# Editing a minibinder against a CENP-V/GFA domain protein

The starting design is a helical minibinder of 91 residues. It sits against a CENP-V/GFA domain-containing protein from Pseudomonadota, mainly through its first helix and the preceding loop.

Target sequence: MRGSCLCSRVKYRISGSPRSIVGCHCNQCRKASGHYVAATQVLKSFVELQGIENVTWFQSSETAERGFCKTCGSQLFWRRHGSDYISVMAGTIDGNTGLKMDRQLYPETKGDYYQLPEGELVDQSSLQDQSPDT

Starting binder: GSGMRETIADYEALELIEKHLGPEAAEAAFEASFNDEVAERLGLTPAERRRILLAALREAGDPDAERYIEGMEAELAEDEEEDERRRRRSQ

The binder's Glu6 and Ile8 form backbone hydrogen bonds with a target strand, at Leu49 and Val47 respectively. Its Ile8 and Tyr11 cover hydrophobic side chains, while its Glu12, Glu15 and Arg67 form salt bridges.

All structures and outcomes here are computed, not measured. Each design is made from, and compared with, the best so far, called the reference. Edits always refer to the binder.

## E6D, A9V, E12D

Binder Glu6 bonds to the backbone of target Leu49, Ala9 touches target Lys44 and Ser45, and Glu12 pairs with target Lys44 and Arg79. What follows from shortening both acids and enlarging the alanine?

Prediction: The design comes out far behind, with no reliable placement on the target. Shorter reach at position 12 or crowding at position 9 may contribute.

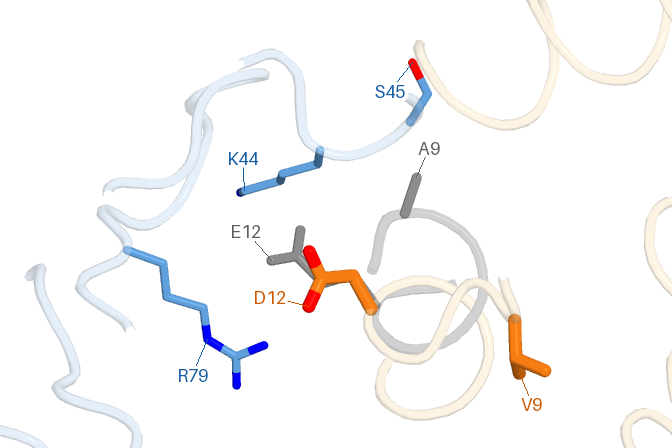
E12D and A9V overlaid on the reference pose, with old side chains gray, new ones orange, and target Lys44, Ser45 and Arg79 blue. In every panel, a dashed line is a polar contact in that particular model; only those that persist from model to model count as bonds in the text.

## R5N, T7I, Y11F, R67H

Binder Arg5 and Thr7 lie along the target strand, Tyr11 covers target Leu49 and Ile52, and Arg67 engages target Gly82 and Asp84. How does replacing all four play out?

Prediction: Binding is predicted to be much worse, and the pose is uncertain. Mostly neutral histidine is probably a poor salt-bridge partner, though no edit is isolated.

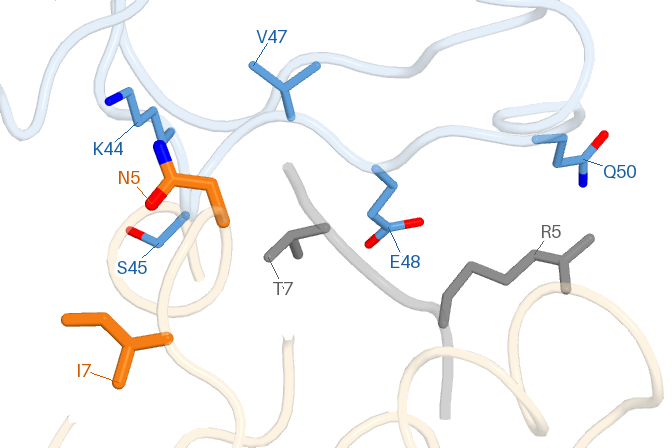
T7I and R5N overlaid on the reference pose, beside target Ser45, Val47 and Glu48.

## R5A, E12L, E15K

Binder Arg5 rests on target Glu48, while binder Glu12 and Glu15 share target Arg79. What if these charges are removed or reversed?

Prediction: This design is far inferior by the score and finds no convincing pose. Facing a basic patch with leucine and lysine likely trades attraction for repulsion.

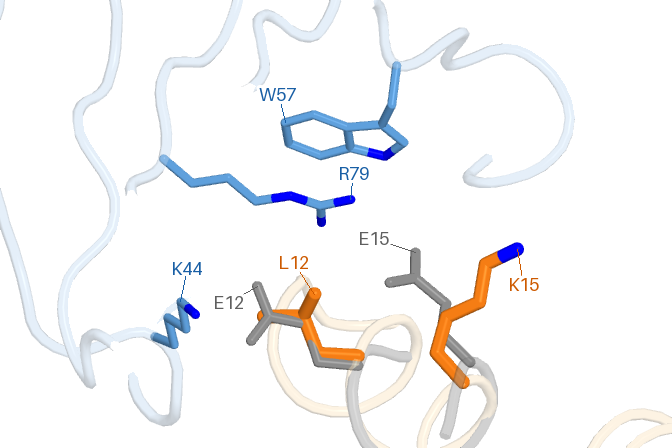
E12L and E15K with target Lys44, Trp57 and Arg79.

## A9E, D64S, R67Q

Binder Ala9 meets target Lys44 and Ser45, Asp64 grazes target His81, and Arg67 pairs with target Asp84. What does redistributing charge here do?

Prediction: The edits are predicted to destabilize the complex greatly, leaving its geometry unresolved. Any attraction of the new glutamate to target Lys44 may be outweighed by crowding or the loss of arginine.

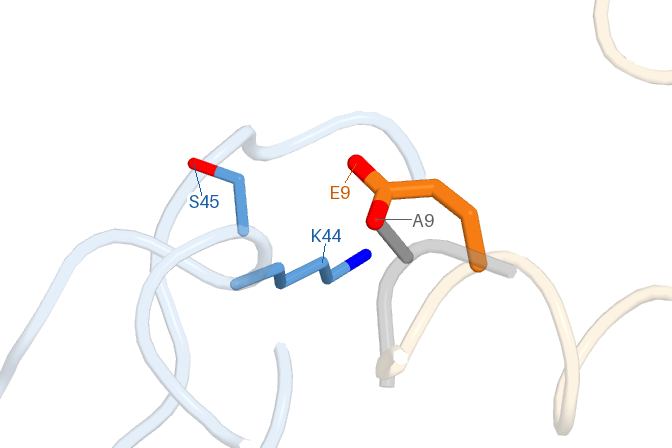
A9E with target Lys44 and Ser45.

## M4Q, E6W

In the binder's opening loop, Met4 has no lasting contact and Glu6 bonds to target Leu49 through the backbone. How do glutamine and tryptophan fare?

Prediction: The design comes out ahead and becomes the reference. Trp6 keeps the backbone bond, and Gln4 finds no regular partner. Target Leu49 gains packing from binder Ile8 and a hydrogen bond to its backbone from binder Tyr11, suggesting that the first helix seats better.

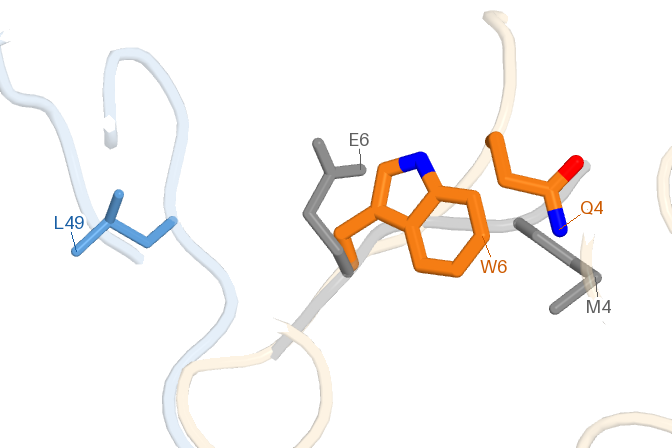
E6W and M4Q with target Leu49.

## R5K, Y11L, E12K, F30L

Binder Arg5 pairs with target Glu48, and Glu12 with target Lys44 and Arg79. Binder Tyr11 holds target Leu49 and Ile52, and binder Phe30 skims the latter. What happens when all four change?

Prediction: Much weaker binding is predicted, without a dependable pose. Lysine at position 12 would face two positive side chains, a plausible cause among several.

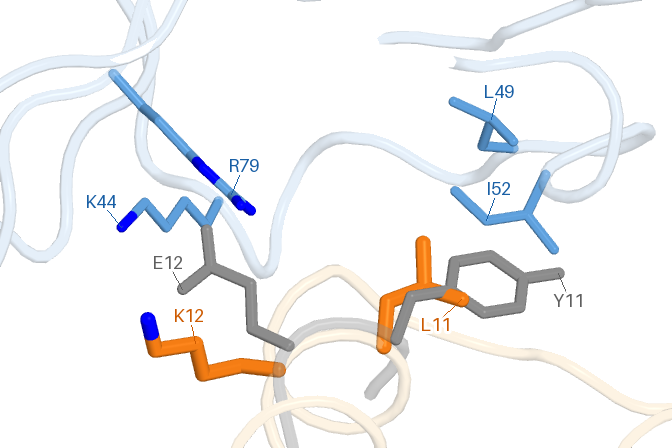
Y11L and E12K overlaid on the reference pose, beside target Lys44, Leu49, Ile52 and Arg79.

## Y11V, R67L

Binder Tyr11 hydrogen-bonds to target Leu49, and binder Arg67 pairs with target Asp84. Can aliphatic side chains stand in?

Prediction: The design falls far behind and cannot be placed reliably. Neither new side chain can make those polar bonds, which may explain the drop.

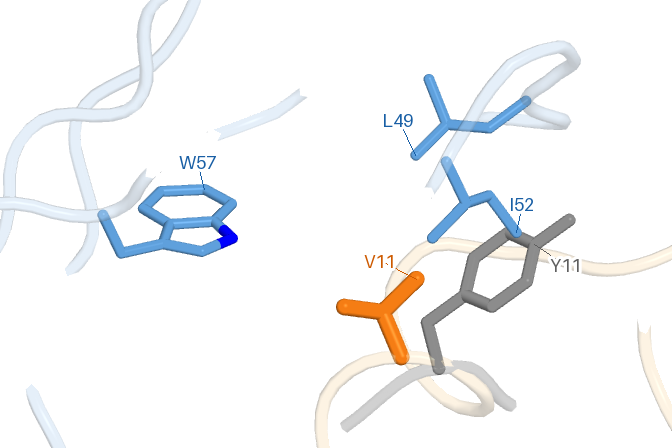
Y11V with target Leu49, Ile52 and Trp57.

## F30K, E31Q, E59Q, R86E

Binder Phe30 brushes target Ile52, and the other three residues have no consistent contact. What comes of editing them?

Prediction: This design is predicted to bind better, and all four edits carry forward. None of the new residues holds on to the target, so contacts do not explain the gain.

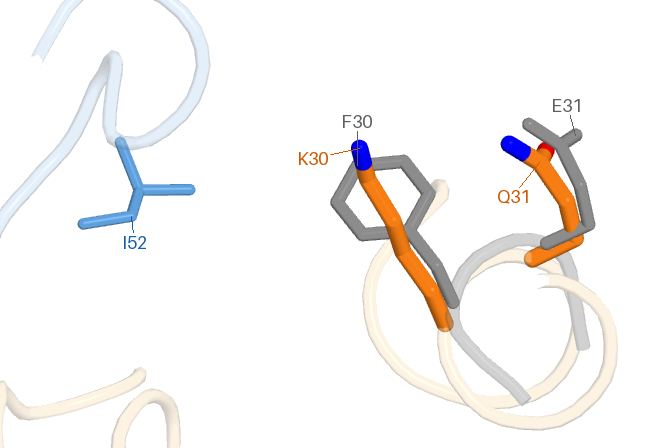
F30K and E31Q with target Ile52.

## I8A, Y11L, R67K

Binder Ile8 nestles among target Lys44, Val47, Leu49, Phe77 and Ile86. Binder Tyr11 and Arg67 bond to target Leu49 and Asp84. What do smaller side chains do?

Prediction: The result is far inferior by the score. Ala8 keeps backbone bonding but loses packing against target Val47, Leu49 and Phe77. Leu11 reaches target Trp57 but lacks tyrosine's hydrogen bond, and Lys67 makes no salt bridge. New contacts elsewhere apparently fail to compensate.

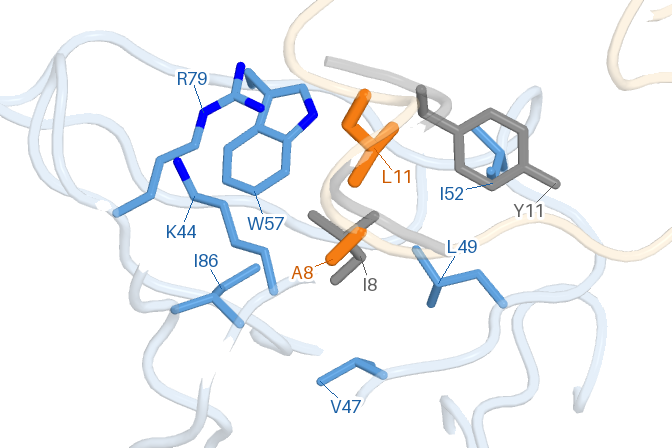
I8A and Y11L with target Lys44, Val47, Leu49, Ile52, Trp57 and Ile86.

## P46F, G71V, E75Q

Pro46, in the binder's fourth helix, and Gly71 and Glu75, in its fifth, make no sustained target contact. Does replacing them matter?

Prediction: The edits are predicted to stabilize the complex and are kept. Val71 and Gln75 lightly touch target Ser45. Binder Thr7 replaces Arg5 in packing against target Glu48, and binder Glu12 gains packing against target Arg79. Replacing proline and glycine may firm up the helices.

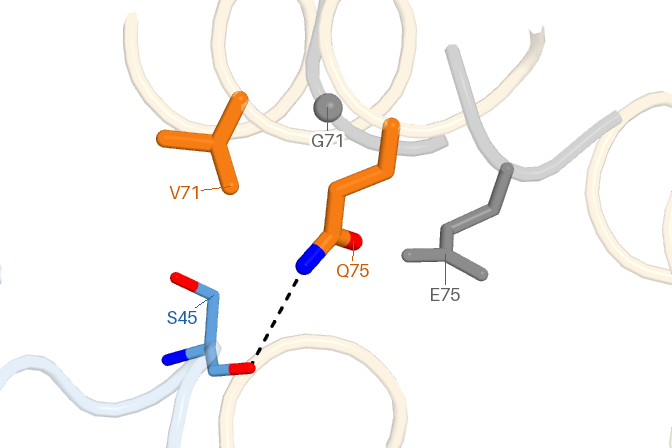
G71V and E75Q with target Ser45.

## Q4R, I8F, E12D

Binder Gln4 now rests on target Gln50, Ile8 occupies the hydrophobic patch, and Glu12 bridges target Lys44 and Arg79. How do an arginine, an aromatic ring and a shorter acid compare?

Prediction: The design is predicted to bind much more weakly. Phe8 adds contact with target Trp57 and Asp12 keeps both salt bridges, but Arg4 disengages and binder Tyr11 loses its hydrogen bond. The altered sizes may shift the helix, so extra packing need not mean a better fit.

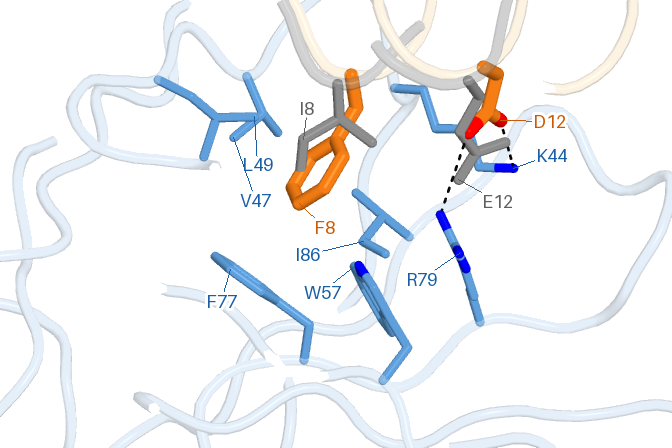
I8F and E12D with target Lys44, Val47, Leu49, Trp57, Phe77 and Arg79.

## A9Y, Q75E

Binder Ala9 lies against target Lys44 and Ser45, and binder Gln75 just reaches that serine. What is the effect of a large ring and a restored acid?

Prediction: This design comes out behind. Tyr9 gains a hydrogen bond to target Asp84, but binder Thr7 loses packing against target Val47 and Glu48, as does binder Ile8 against target Phe77. The ring may prop the helix away.

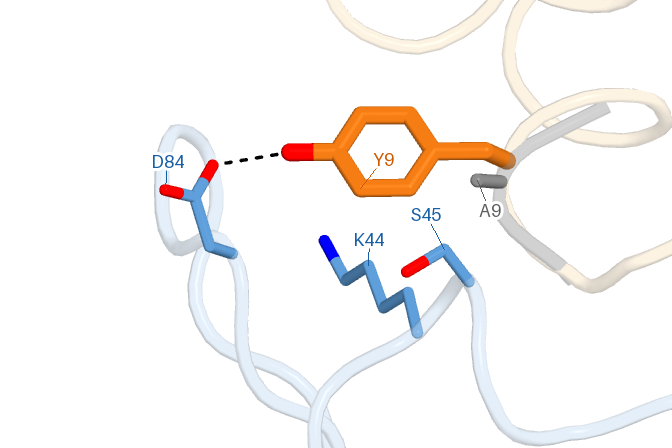
A9Y with target Lys44, Ser45 and Asp84.

## R5K, E12L

Binder Arg5 now only grazes target Glu48, while binder Glu12 still pairs with target Lys44 and Arg79. What if the first keeps its charge and the second turns hydrophobic?

Prediction: Far worse binding is predicted, with no trustworthy pose. The loss of the acid is the likelier cause, since R5K is conservative and peripheral.

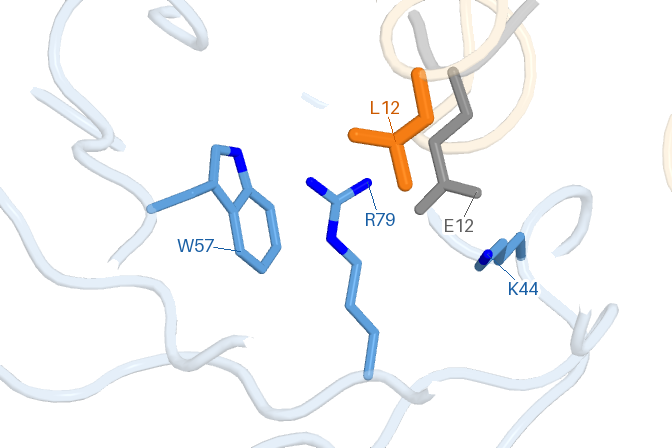
E12L with target Lys44, Trp57 and Arg79.

## Q4L, I8H, E12M, Y68F

Binder Gln4 touches target Gln50, Ile8 fills the hydrophobic patch, and Glu12 and Tyr68 both bond to target Lys44. What does changing their polarity do?

Prediction: The design lands far behind, its position unresolved. The edits remove polar partners of target Lys44 and offer a polar ring to a hydrophobic surface, and either could be costly.

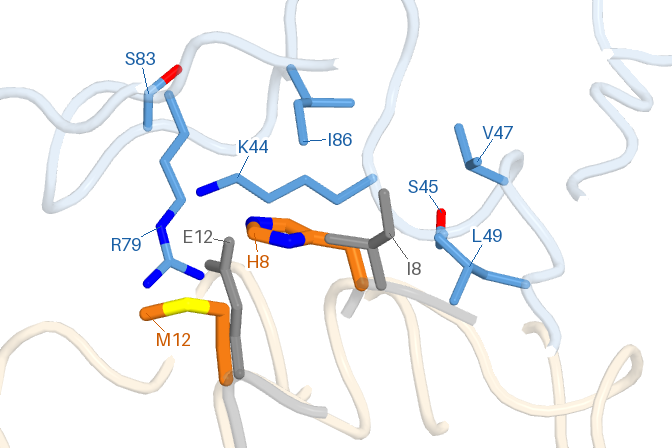
I8H and E12M overlaid on the reference pose, beside target Lys44, Val47, Leu49, Arg79 and Ile86.

## W6Y, Y11L

Binder Trp6 and Tyr11 both hydrogen-bond to the backbone of target Leu49, and Tyr11 also covers target Ile52. How do tyrosine and leucine serve in their places?

Prediction: By the score, the design is far inferior. Tyr6 retains the backbone bond, but Leu11 leaves target Leu49, touching target Ile52 and Trp57. Binder Ile8 also loses target Phe77. Tyr11 may help hold the helix in register.

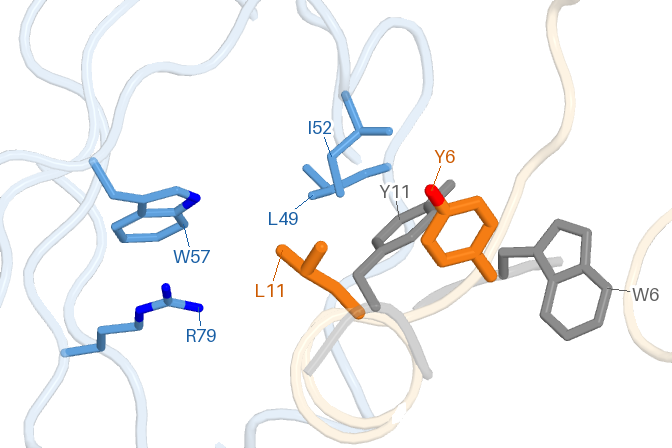
W6Y and Y11L with target Leu49, Ile52, Trp57 and Arg79.

## I17V

Ile17, in the binder's first helix, has no regular target partner. What does trimming one carbon do?

Prediction: The design is predicted to bind more tightly and becomes the reference. Val17 has no regular partner either, so contacts leave the gain unexplained.

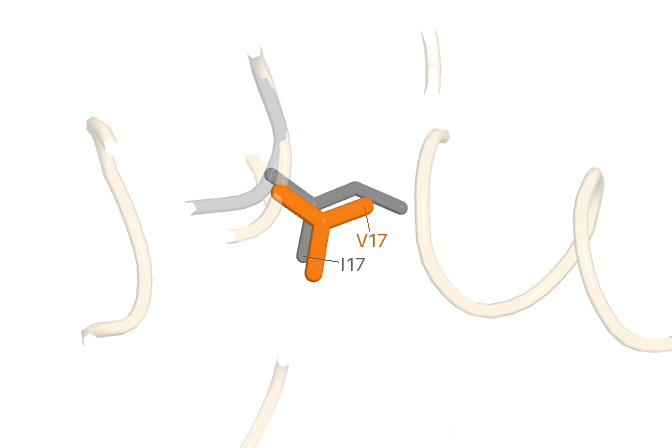
I17V, with no target residue near enough to draw.

## A32L, D64E

Binder Ala32 lacks a lasting contact, and binder Asp64 skims target Gly82. What follows from lengthening both?

Prediction: The design comes out about level, and the reference stays. Neither new residue engages the target consistently.

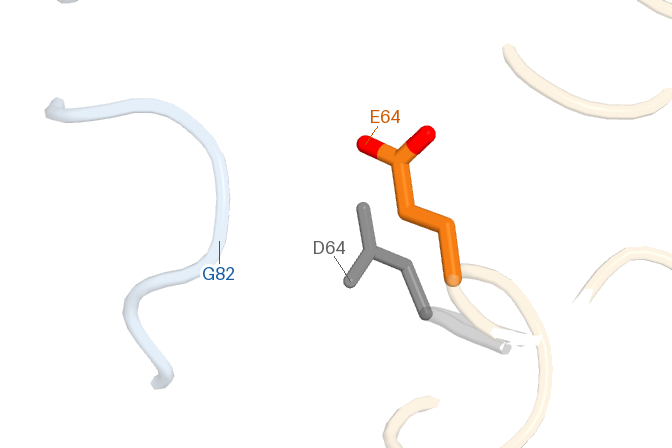
D64E with target Gly82.

## What this target wants from a binder

The best design carries M4Q, E6W, I17V, F30K, E31Q, P46F, E59Q, G71V, E75Q and R86E. It is predicted to bind far better than the start, with a confidently modelled interface.

Final binder: GSGQRWTIADYEALELVEKHLGPEAAEAAKQASFNDEVAERLGLTFAERRRILLAALRQAGDPDAERYIEVMEAQLAEDEEEDERERRRSQ

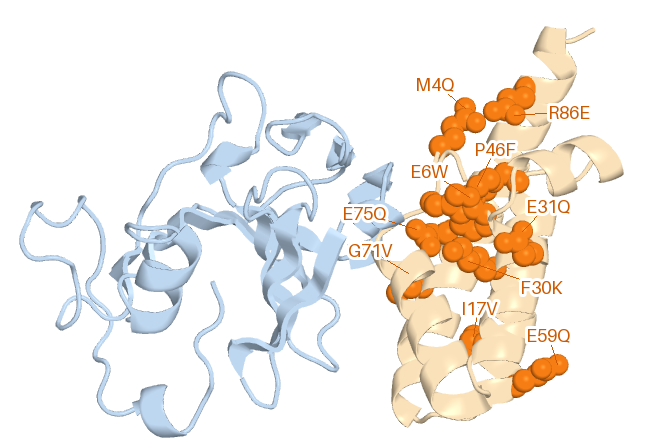
The final complex, with the target pale blue, the binder pale orange, and side chains that differ from the start as orange spheres.

The predictions favor a binder whose positions 6 and 8 form backbone bonds with target Leu49 and Val47. On the binder, they favor a medium-sized hydrophobic Ile8, flanked by compact Thr7 and Ala9, and a Tyr11 that both covers target Leu49 and Ile52 and donates a hydrogen bond to the strand. Complementary charges surround this core: binder Glu12 meets target Lys44 and Arg79, binder Glu15 shares that arginine, and binder Arg67 meets target Asp84. Binder Gln75 adds a hydrogen bond to the backbone of target Ser45.

The predictions argue against resizing Ile8, enlarging Ala9, replacing Tyr11 or Arg67, and shortening, neutralizing or reversing Glu12, although these edits appear only in combinations. The predicted gains all come from preserving these side chains while editing the opening loop and the supporting helices.